A tyrosine, aromatic and able to hydrogen-bond, stands out on a strand of the target, a YtkA-like protein from Alphaproteobacteria. The binder is a nanobody, numbered sequentially along its chain. All structures and binding outcomes here are computed, and none is measured.

Target sequence: MIRCAVWFLIWSSAAFACDVTGQRVNSEVQNAPEVYLSVDEIPLAQPFSLLVSVCSETAVGQMRVDAIMPAHQHGMNYTPKVTALDGRTFRVDDMLFHMPGLWELQVDVDINDQSIFYTSKIALK

Starting nanobody: EVQLVESGGGLVQTGDSLRLSCAASGSVSSIASMAWFRQAPGKQRELVARVFGDGSTKYADFAKVRFTISRDTAKQTVYLQMSSLRPEDTAVYYCAVTQNIKNYWGQGTQVTVSS

Computed backbone of the complex, before any changes:
């Protein structure tokens, strides 16, 4: 009996479960790896840290993070610091949302020699 | 803050069905996802199922056939329908809610499946 043939039946890499909490972010790239965001708190006009988890079977390269307020054409005045914690999880320090309102968080990450762009809307009161 | 109250756990026999509920209250606005995780003694917590704001779902492999996650948006409540329960399903089941990228956790409800 060939147990390897049974493993073939899992085409979607569904055995590769991404057991993370967080908010799934969107990409226009078809079949892009899932990316999840989480925070402890988002204080108004104070620095905070963000966790970003990339659910990819392949190694993840550099990550760039930014945020803008689409209604005000405003962004953060500096680049947050991104630190890889392991092969899939990154800590983003020095995030700062200086105004209440709708923010668009932007994550650009290198996977398989491609840059994949993800966005998420975040409401800050 | 968001508060989560799980219910529906208990002691059941192999082959039984059980429905877990988790109601979200407090500062609820636009929930990004609601999920069930479980943790058996001596094991790491693992995802069981998740439902996203657009209604799409994700299941762990062990849950795909036997469990169904659903959400009542009006009640801000997530359910886990568990069928054909086995002793290996014995665990504390936790509700998790993600809103505005912040995660909230319930206290957990015990499910015990006897032979």
């Amino acid at each position: 009996m060939i147990r390897c043939a049974v493993w073939f039946l899992i085409w979607s890499s569904a055995a590769f479960a991404c057991d993370v909490t967080g908010q799934r972010v969107n990409s226009e790239v078809q079949n892009a790896p899932e990316v999840y965001l989480s925070v402890d708190e988002i204080p108004l006009a104070q620095p905070f840290s963000l966790l970003v988890s990339v659910c990819s079977e392949t190694a993840v390269g550099q990550m760039r993070v930014d945020a803008i307020m689409p209604a005000h054409q405003h962004g953060m005045n500096y680049t947050p610091k991104v630190t890889a914690l392991d092969g899939r999880t990154f800590r983003v320090d020095d995030m700062l949302f200086h105004m209440p309102g709708l923010w668009e968080l932007q994550v650009d990450v290198d996977i398989n020699d491609q840059s994949i762009f993800y966005t998420s809307k975040i409401a800050l009161k | 803050e968001v508060q989560l109250v799980e219910s529906g756990g208990g002691l059941v026999q192999t082959g039984d069905s059980l429905r877990l509920s988790c109601a979200a209250s407090g500062s609820v606005s636009s929930i990004a996802s609601m999920a069930w995780f479980r943790q058996a003694p001596g094991k790491q917590r693992e995802l069981v199922a998740r439902v996203f704001g657009d209604g799409s779902t994700k299941y762990a492999d062990f849950a795909k056939v036997r469990f169904t996650i659903s959400r009542d948006t009006a009640k801000q409540t997530v359910y886990l329908q568990m069928s054909s329960l086995r002793p290996e399903d014995t665990a504390v089941y936790y509700c998790a809610v993600t809103q505005n990228i912040k995660n909230y956790w319930g206290q957990g409800t015990q499910v015990t499946v006897s032979s």

## Variant 1

Q: What does Phe52Met/Gln99Lys, in the nanobody's CDR2 and CDR3, do to the starting design?

A: It comes out far behind in the prediction. Phe52 rests against target Arg24 and Tyr36, while Gln99 only grazes target Gln23. The variant has no reliable pose, and either the flexible methionine or the added charge could be responsible.

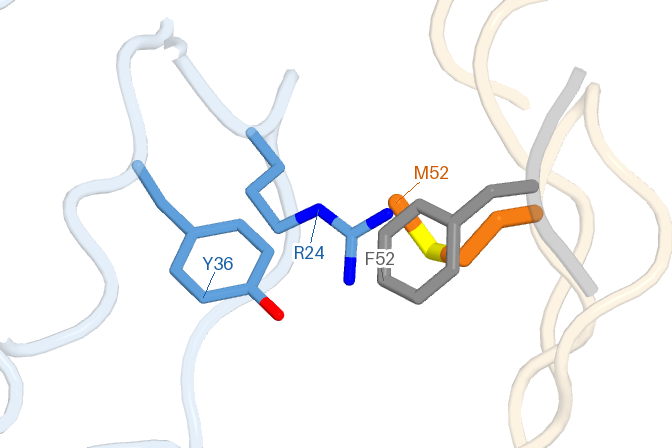
Phe52Met beside target Arg24 and Tyr36, with the old side chain gray, the new orange and target residues blue. Throughout, dashed lines are the polar contacts of just the one model drawn; the text counts only contacts that most of the models share.

## Variant 2

Q: How does Ala32Phe/Phe52Ser, in CDR1 and CDR2, fare?

A: It is inferior by the score, with an uncertain pose. Phenylalanine may crowd target Gln23, where Ala32 sits, and serine offers little surface to target Arg24 and Tyr36. The starting design remains the current lead.

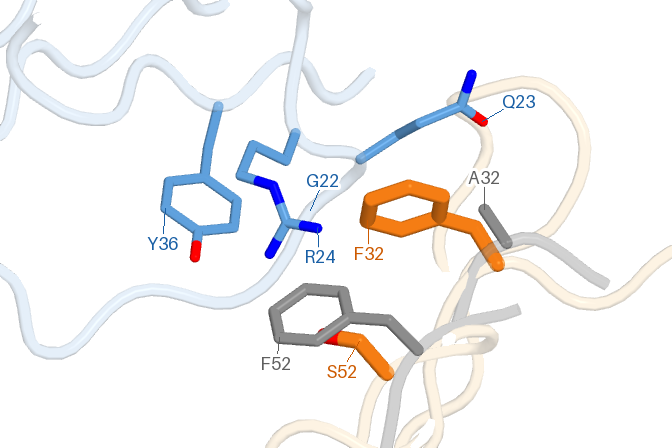
Ala32Phe/Phe52Ser with target Gln23, Arg24 and Tyr36.

## Variant 3

Q: What follows from Arg50Met/Lys58Arg, both in CDR2?

A: A predicted gain, making this the current lead. Arg50 hydrogen-bonded to target Tyr36 and the Val20 backbone; Met50 instead lies against target Thr21. Position 58 trades a salt bridge with target Glu34 for packing on target Cys18 and a bond to its backbone. Binder Ser33 and Leu47 gain hydrogen bonds, while Asn103 loses its bond to target Thr21. Neutral methionine may be easier to bury than arginine, but neither mutation is tested alone.

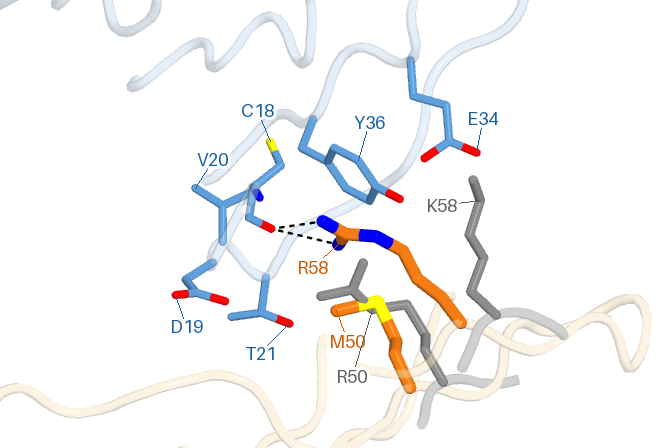
Arg50Met/Lys58Arg with target Cys18, Val20, Thr21, Glu34 and Tyr36.

## Variant 4

Q: Where does Ser56Asn/Asn103Arg, in CDR2 and CDR3, land?

A: Far behind the current lead in the prediction. Ser56 hydrogen-bonds to target Arg24, and Asn103 touches target Thr21. Both replacements are larger and may not fit, though no dependable pose shows this.

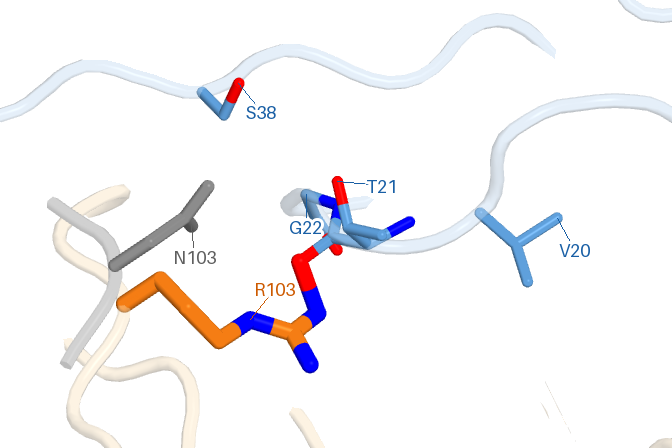
Asn103Arg near target Thr21, Gly22 and Ser38.

## Variant 5

Q: What is the effect of Asn100Gln in CDR3?

A: A much weaker binder is expected, and the pose becomes uncertain. Asn100 hydrogen-bonds to the backbone of target Ala123. Glutamine carries the same amide one carbon farther out, so reach probably matters here.

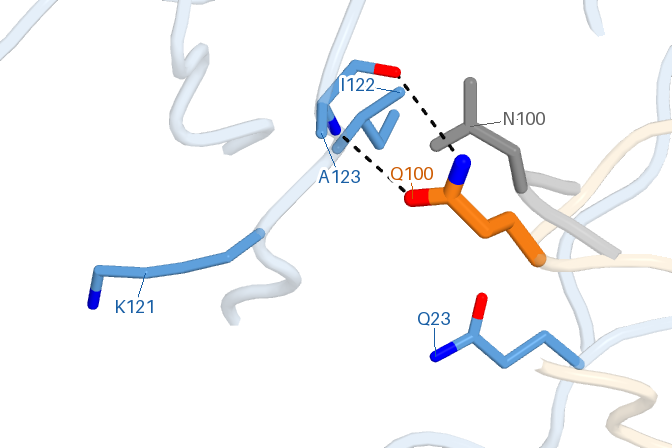
Asn100Gln near target Ile122 and Ala123.

## Variant 6

Q: How does Phe52Tyr compare?

A: It is a large predicted loss. The ring still meets target Arg24 and Tyr36, and now hydrogen-bonds to the latter. Binder Arg58, Asn100 and Asn103 also gain bonds, while Leu47 loses its bond to target Asp19. These contacts do not explain the result: extra hydrogen bonds need not improve a design.

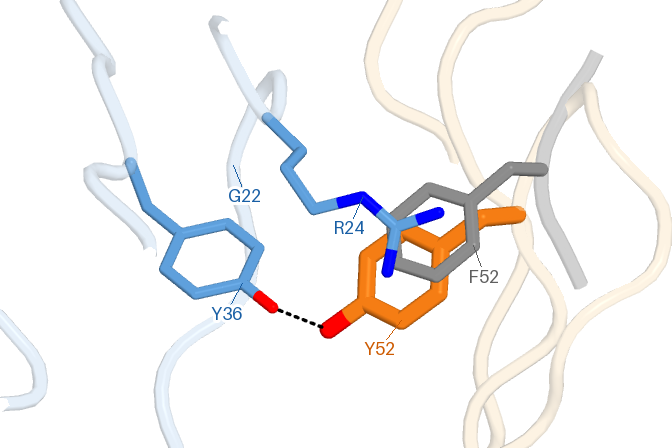
Phe52Tyr with target Arg24 and Tyr36.

## Variant 7

Q: What happens with Phe52Arg/Ile101Gly, in CDR2 and CDR3?

A: The variant is far inferior by the score and cannot be placed with confidence. Ile101 nestles among target Leu37, Val39, Ile42 and Ile122, and glycine has no side chain to fill that hydrophobic patch. Arg52 may also repel target Arg24.

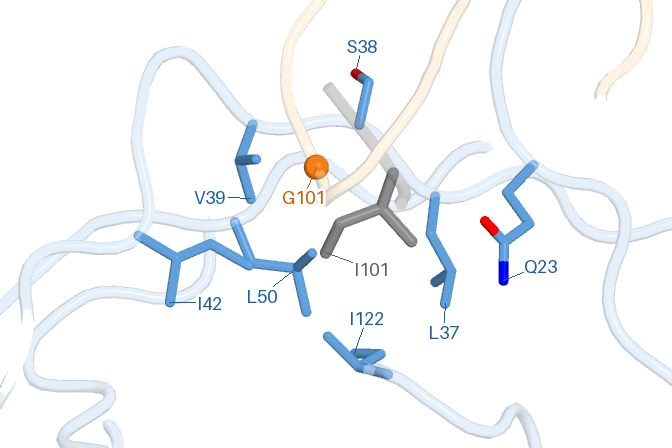
Ile101Gly laid onto the earlier design's pose, with target Leu37, Val39, Ile42 and Ile122.

## Variant 8

Q: What does Phe52Val/Asn103Thr bring?

A: It comes out ahead in the prediction and becomes the current lead. Val52 keeps contact with target Arg24 but leaves Tyr36. Where Asn103 touched target Thr21, Thr103 hydrogen-bonds to target Ser38 and pairs backbones with target Val39. Binder Asn100 gains a backbone bond to target Gln23, and Arg58 stops packing on target Cys18. Threonine favors extended backbones, which may help the pairing, but credit cannot be divided between the mutations.

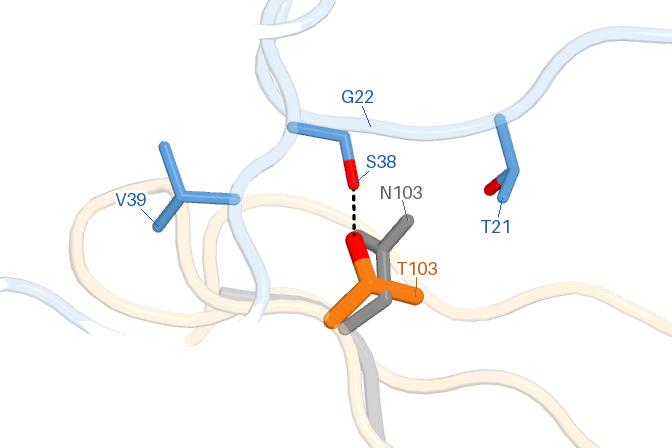
Asn103Thr with target Thr21, Ser38 and Val39.

## Variant 9

Q: How is Ser33Asn/Ser56Leu, in CDR1 and CDR2, judged?

A: As a large predicted loss, with no settled pose. Ser33 hydrogen-bonds to the backbone of target Gly22, and Ser56 to target Arg24. Asparagine may be too bulky for the first bond, and leucine's side chain cannot make the second.

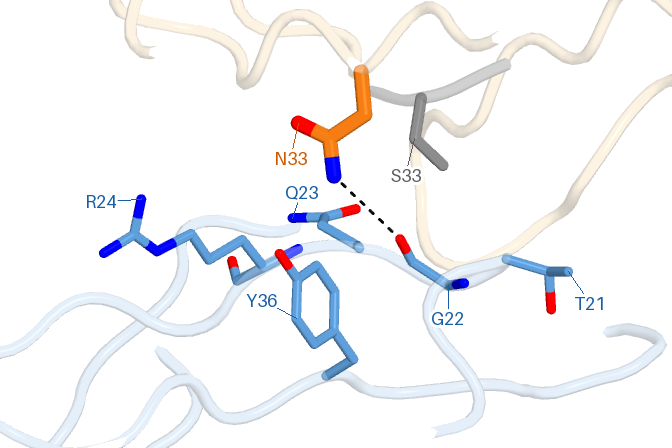
Ser33Asn near target Gly22, Gln23 and Arg24.

## Variant 10

Q: What comes of Ile101Thr?

A: It is expected to be a far weaker binder, and its placement is unclear. Threonine keeps isoleucine's branching but is shorter and polar, probably a poor match for target Leu37, Val39, Ile42 and Ile122.

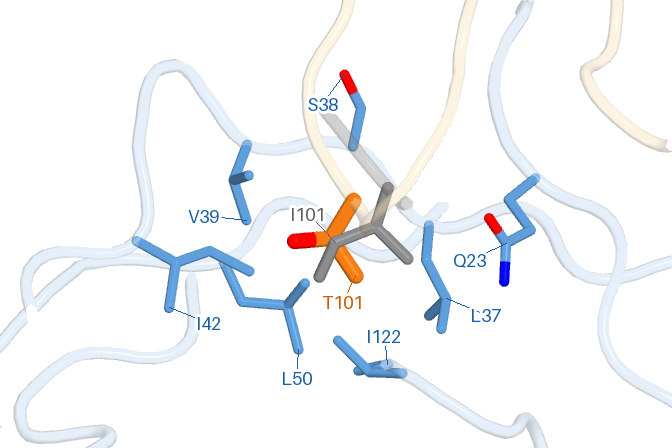
Ile101Thr laid onto the earlier design's pose, with target Leu37, Val39, Ile42 and Ile122.

## Variant 11

Q: How does Ser56Asp/Lys102Trp, in CDR2 and CDR3, perform?

A: It falls far behind in the prediction, without a trustworthy pose. Aspartate could in principle replace Ser56 as a partner for target Arg24. Lys102, however, lies against target Asp40 and Glu41, and tryptophan removes a charge that suits those acids. Either mutation may contribute.

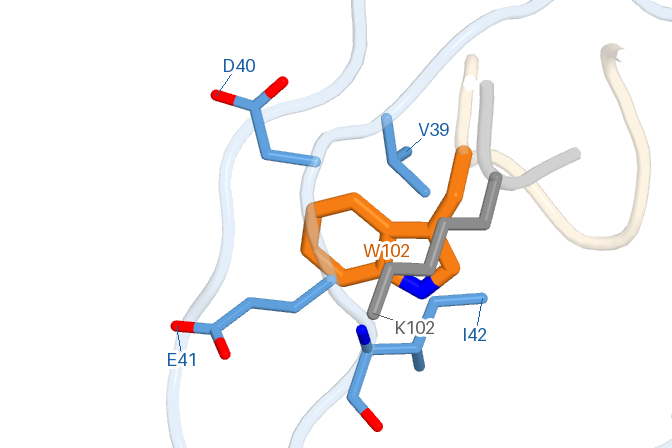
Lys102Trp laid onto the earlier design's pose, with target Asp40 and Glu41.

## Variant 12

Q: What does Ile31Asp do in CDR1?

A: It is superior by the score and takes over as the current lead. Ile31 had no lasting target contact, whereas Asp31 bonds through its backbone to target Gln23. Binder Val52 gains packing on target Tyr36, while Ala32, Leu47 and Met50 lose packing on target Gln23, Asp19 and Thr21, respectively. Since the new bond uses the backbone, aspartate may act indirectly by settling the loop.

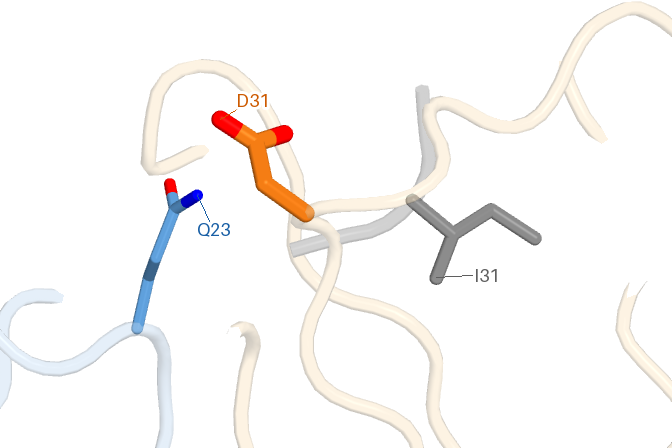
Ile31Asp with target Gln23, the old binder laid onto the new pose.

## Variant 13

Q: Where does Arg58His/Asn100Ile stand?

A: A much weaker binder is expected, with no convincing pose. In the current lead, Arg58 forms a salt bridge with target Glu34, which the shorter, mostly neutral histidine is unlikely to keep. Isoleucine also lacks the amide with which Asn100 reaches the target's Ala123 backbone.

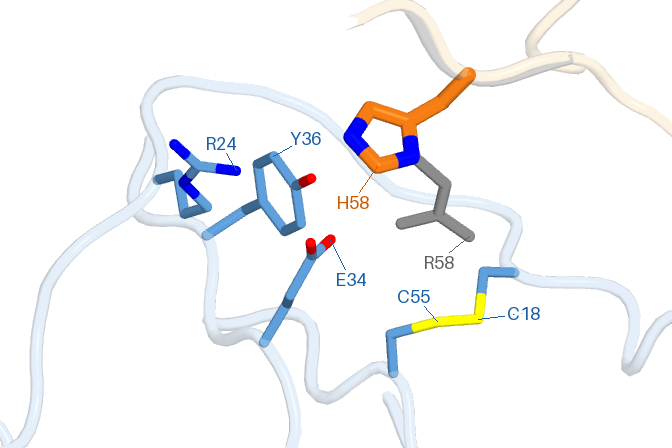
Arg58His laid onto the earlier design's pose, with target Glu34 and Tyr36.

## Variant 14

Q: What results from Ser33Val/Ile101Pro?

A: A large predicted loss and an unresolved pose. Valine lacks the hydroxyl that Ser33 offers target Gly22. Proline restricts the backbone and has no amide hydrogen, so it could disrupt Ile101's bonds to target Gln23 and Val39.

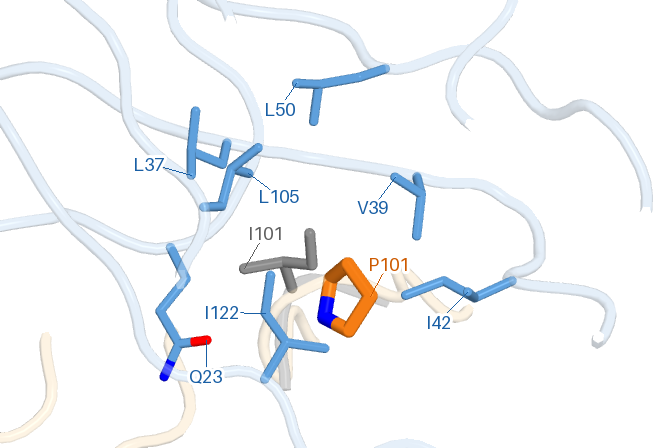
Ile101Pro laid onto the earlier design's pose, with target Gln23, Leu37, Val39 and Ile122.

## Variant 15

Q: How does Arg58Pro/Ile101Val turn out?

A: It is far inferior by the score, and the nanobody docks differently. Position 58 leaves target Glu34 for Tyr78 and Leu96, and position 101 leaves the hydrophobic patch for target Glu41 and Pro43. Proline could distort the binder's strand, so this does not show how valine would fare alone.

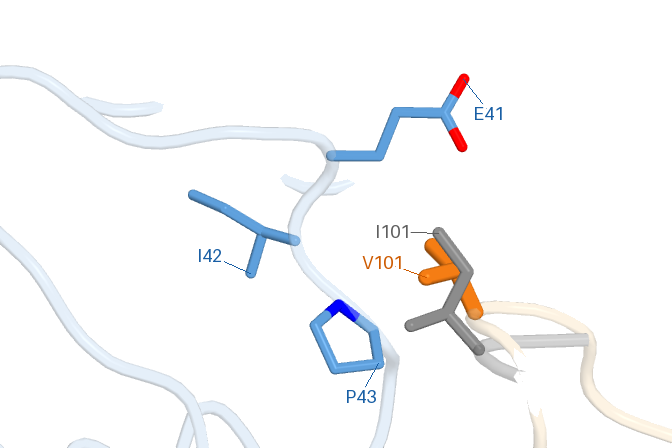
Ile101Val with target Glu41, Ile42 and Pro43, the old binder laid onto the new pose.

## Variant 16

Q: What about Arg58Ile/Gln99Asn?

A: The prediction puts it far behind, with the pose in doubt. Isoleucine cannot form Arg58's salt bridge to target Glu34. Gln99 only brushes target Gln23, though shortening it could still alter CDR3.

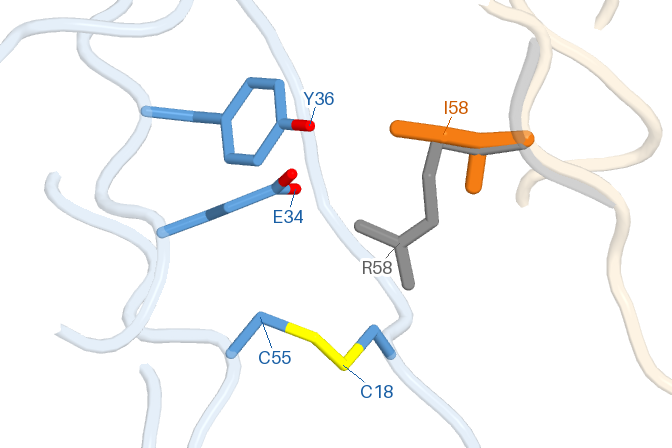
Arg58Ile laid onto the earlier design's pose, with target Glu34 and Tyr36.

## Variant 17

Q: What is the outcome of Ser33Ala/Arg58Ala?

A: It is expected to bind much more weakly, and no firm pose emerges. Alanines remove both the hydroxyl facing target Gly22 and the charge facing target Glu34. Neither adds bulk, so lost polar contacts are a likelier cause than crowding.

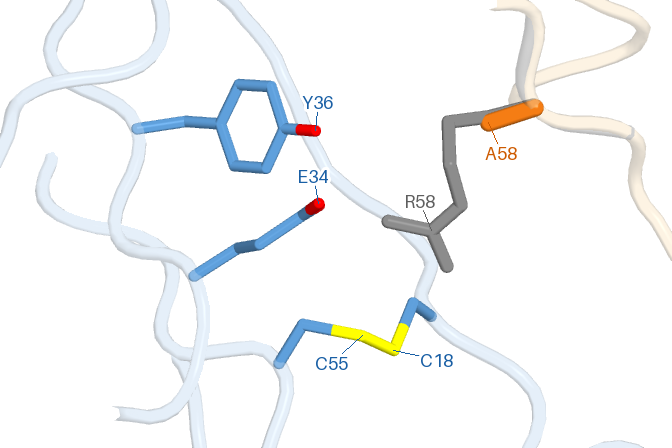
Arg58Ala laid onto the earlier design's pose, with target Glu34 and Tyr36.

## Variant 18

Q: What does Arg58Lys/Thr103Asn, which restores two starting residues, produce?

A: A large predicted loss. Lys58 keeps the salt bridge to target Glu34 and touches Tyr36. Asn103 still pairs with target Val39 but lacks threonine's bond to Ser38. Binder Trp105 leaves target Thr21, while Leu47, Met50 and Ile101 gain packing. The lost contacts may matter, but hardly explain so large a drop.

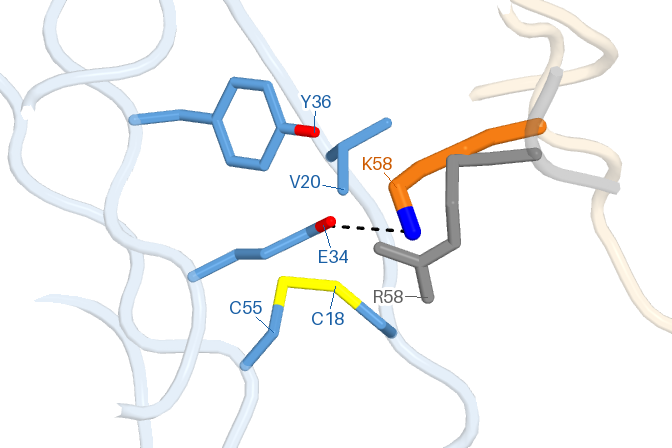
Arg58Lys with target Glu34 and Tyr36.

## What the target wants

The best design is variant 12, carrying Ile31Asp/Arg50Met/Phe52Val/Lys58Arg/Asn103Thr. It comes out far ahead of the start in the prediction, with a confidently modelled interface.

Final nanobody: EVQLVESGGGLVQTGDSLRLSCAASGSVSSDASMAWFRQAPGKQRELVAMVVGDGSTRYADFAKVRFTISRDTAKQTVYLQMSSLRPEDTAVYYCAVTQNIKTYWGQGTQVTVSS

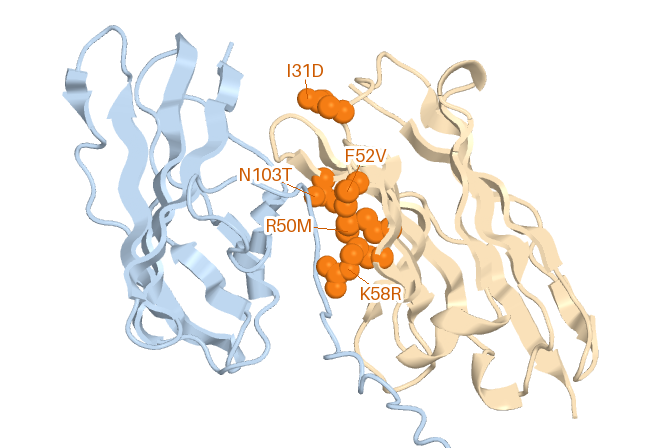
The final complex, target pale blue and binder pale orange, with side chains that differ from the start as orange spheres.

In CDR3, the predictions favor isoleucine at 101 against the target's hydrophobic Leu37, Val39, Ile42 and Ile122, and asparagine at 100 to reach the target's Ala123 backbone. They also favor aspartate at 31 in CDR1. Single mutations support these three choices.

With evidence only from paired mutations, they favor Ser33 at target Gly22, Arg58 at target Glu34, Lys102 at target Glu41, Thr103 along target Ser38 and Val39, and nonpolar Met50 and Val52, which both end up against target Tyr36. Binder Asp54 pairs with target Arg24, and framework Phe37 and Trp105 cover target Thr21, but these go untested.

The predictions argue against a polar residue like threonine at 101, a longer amide at 100 and tyrosine at 52. Less directly, they discourage replacing Ser33 or Ser56, or removing the positive charge at 58 or 102.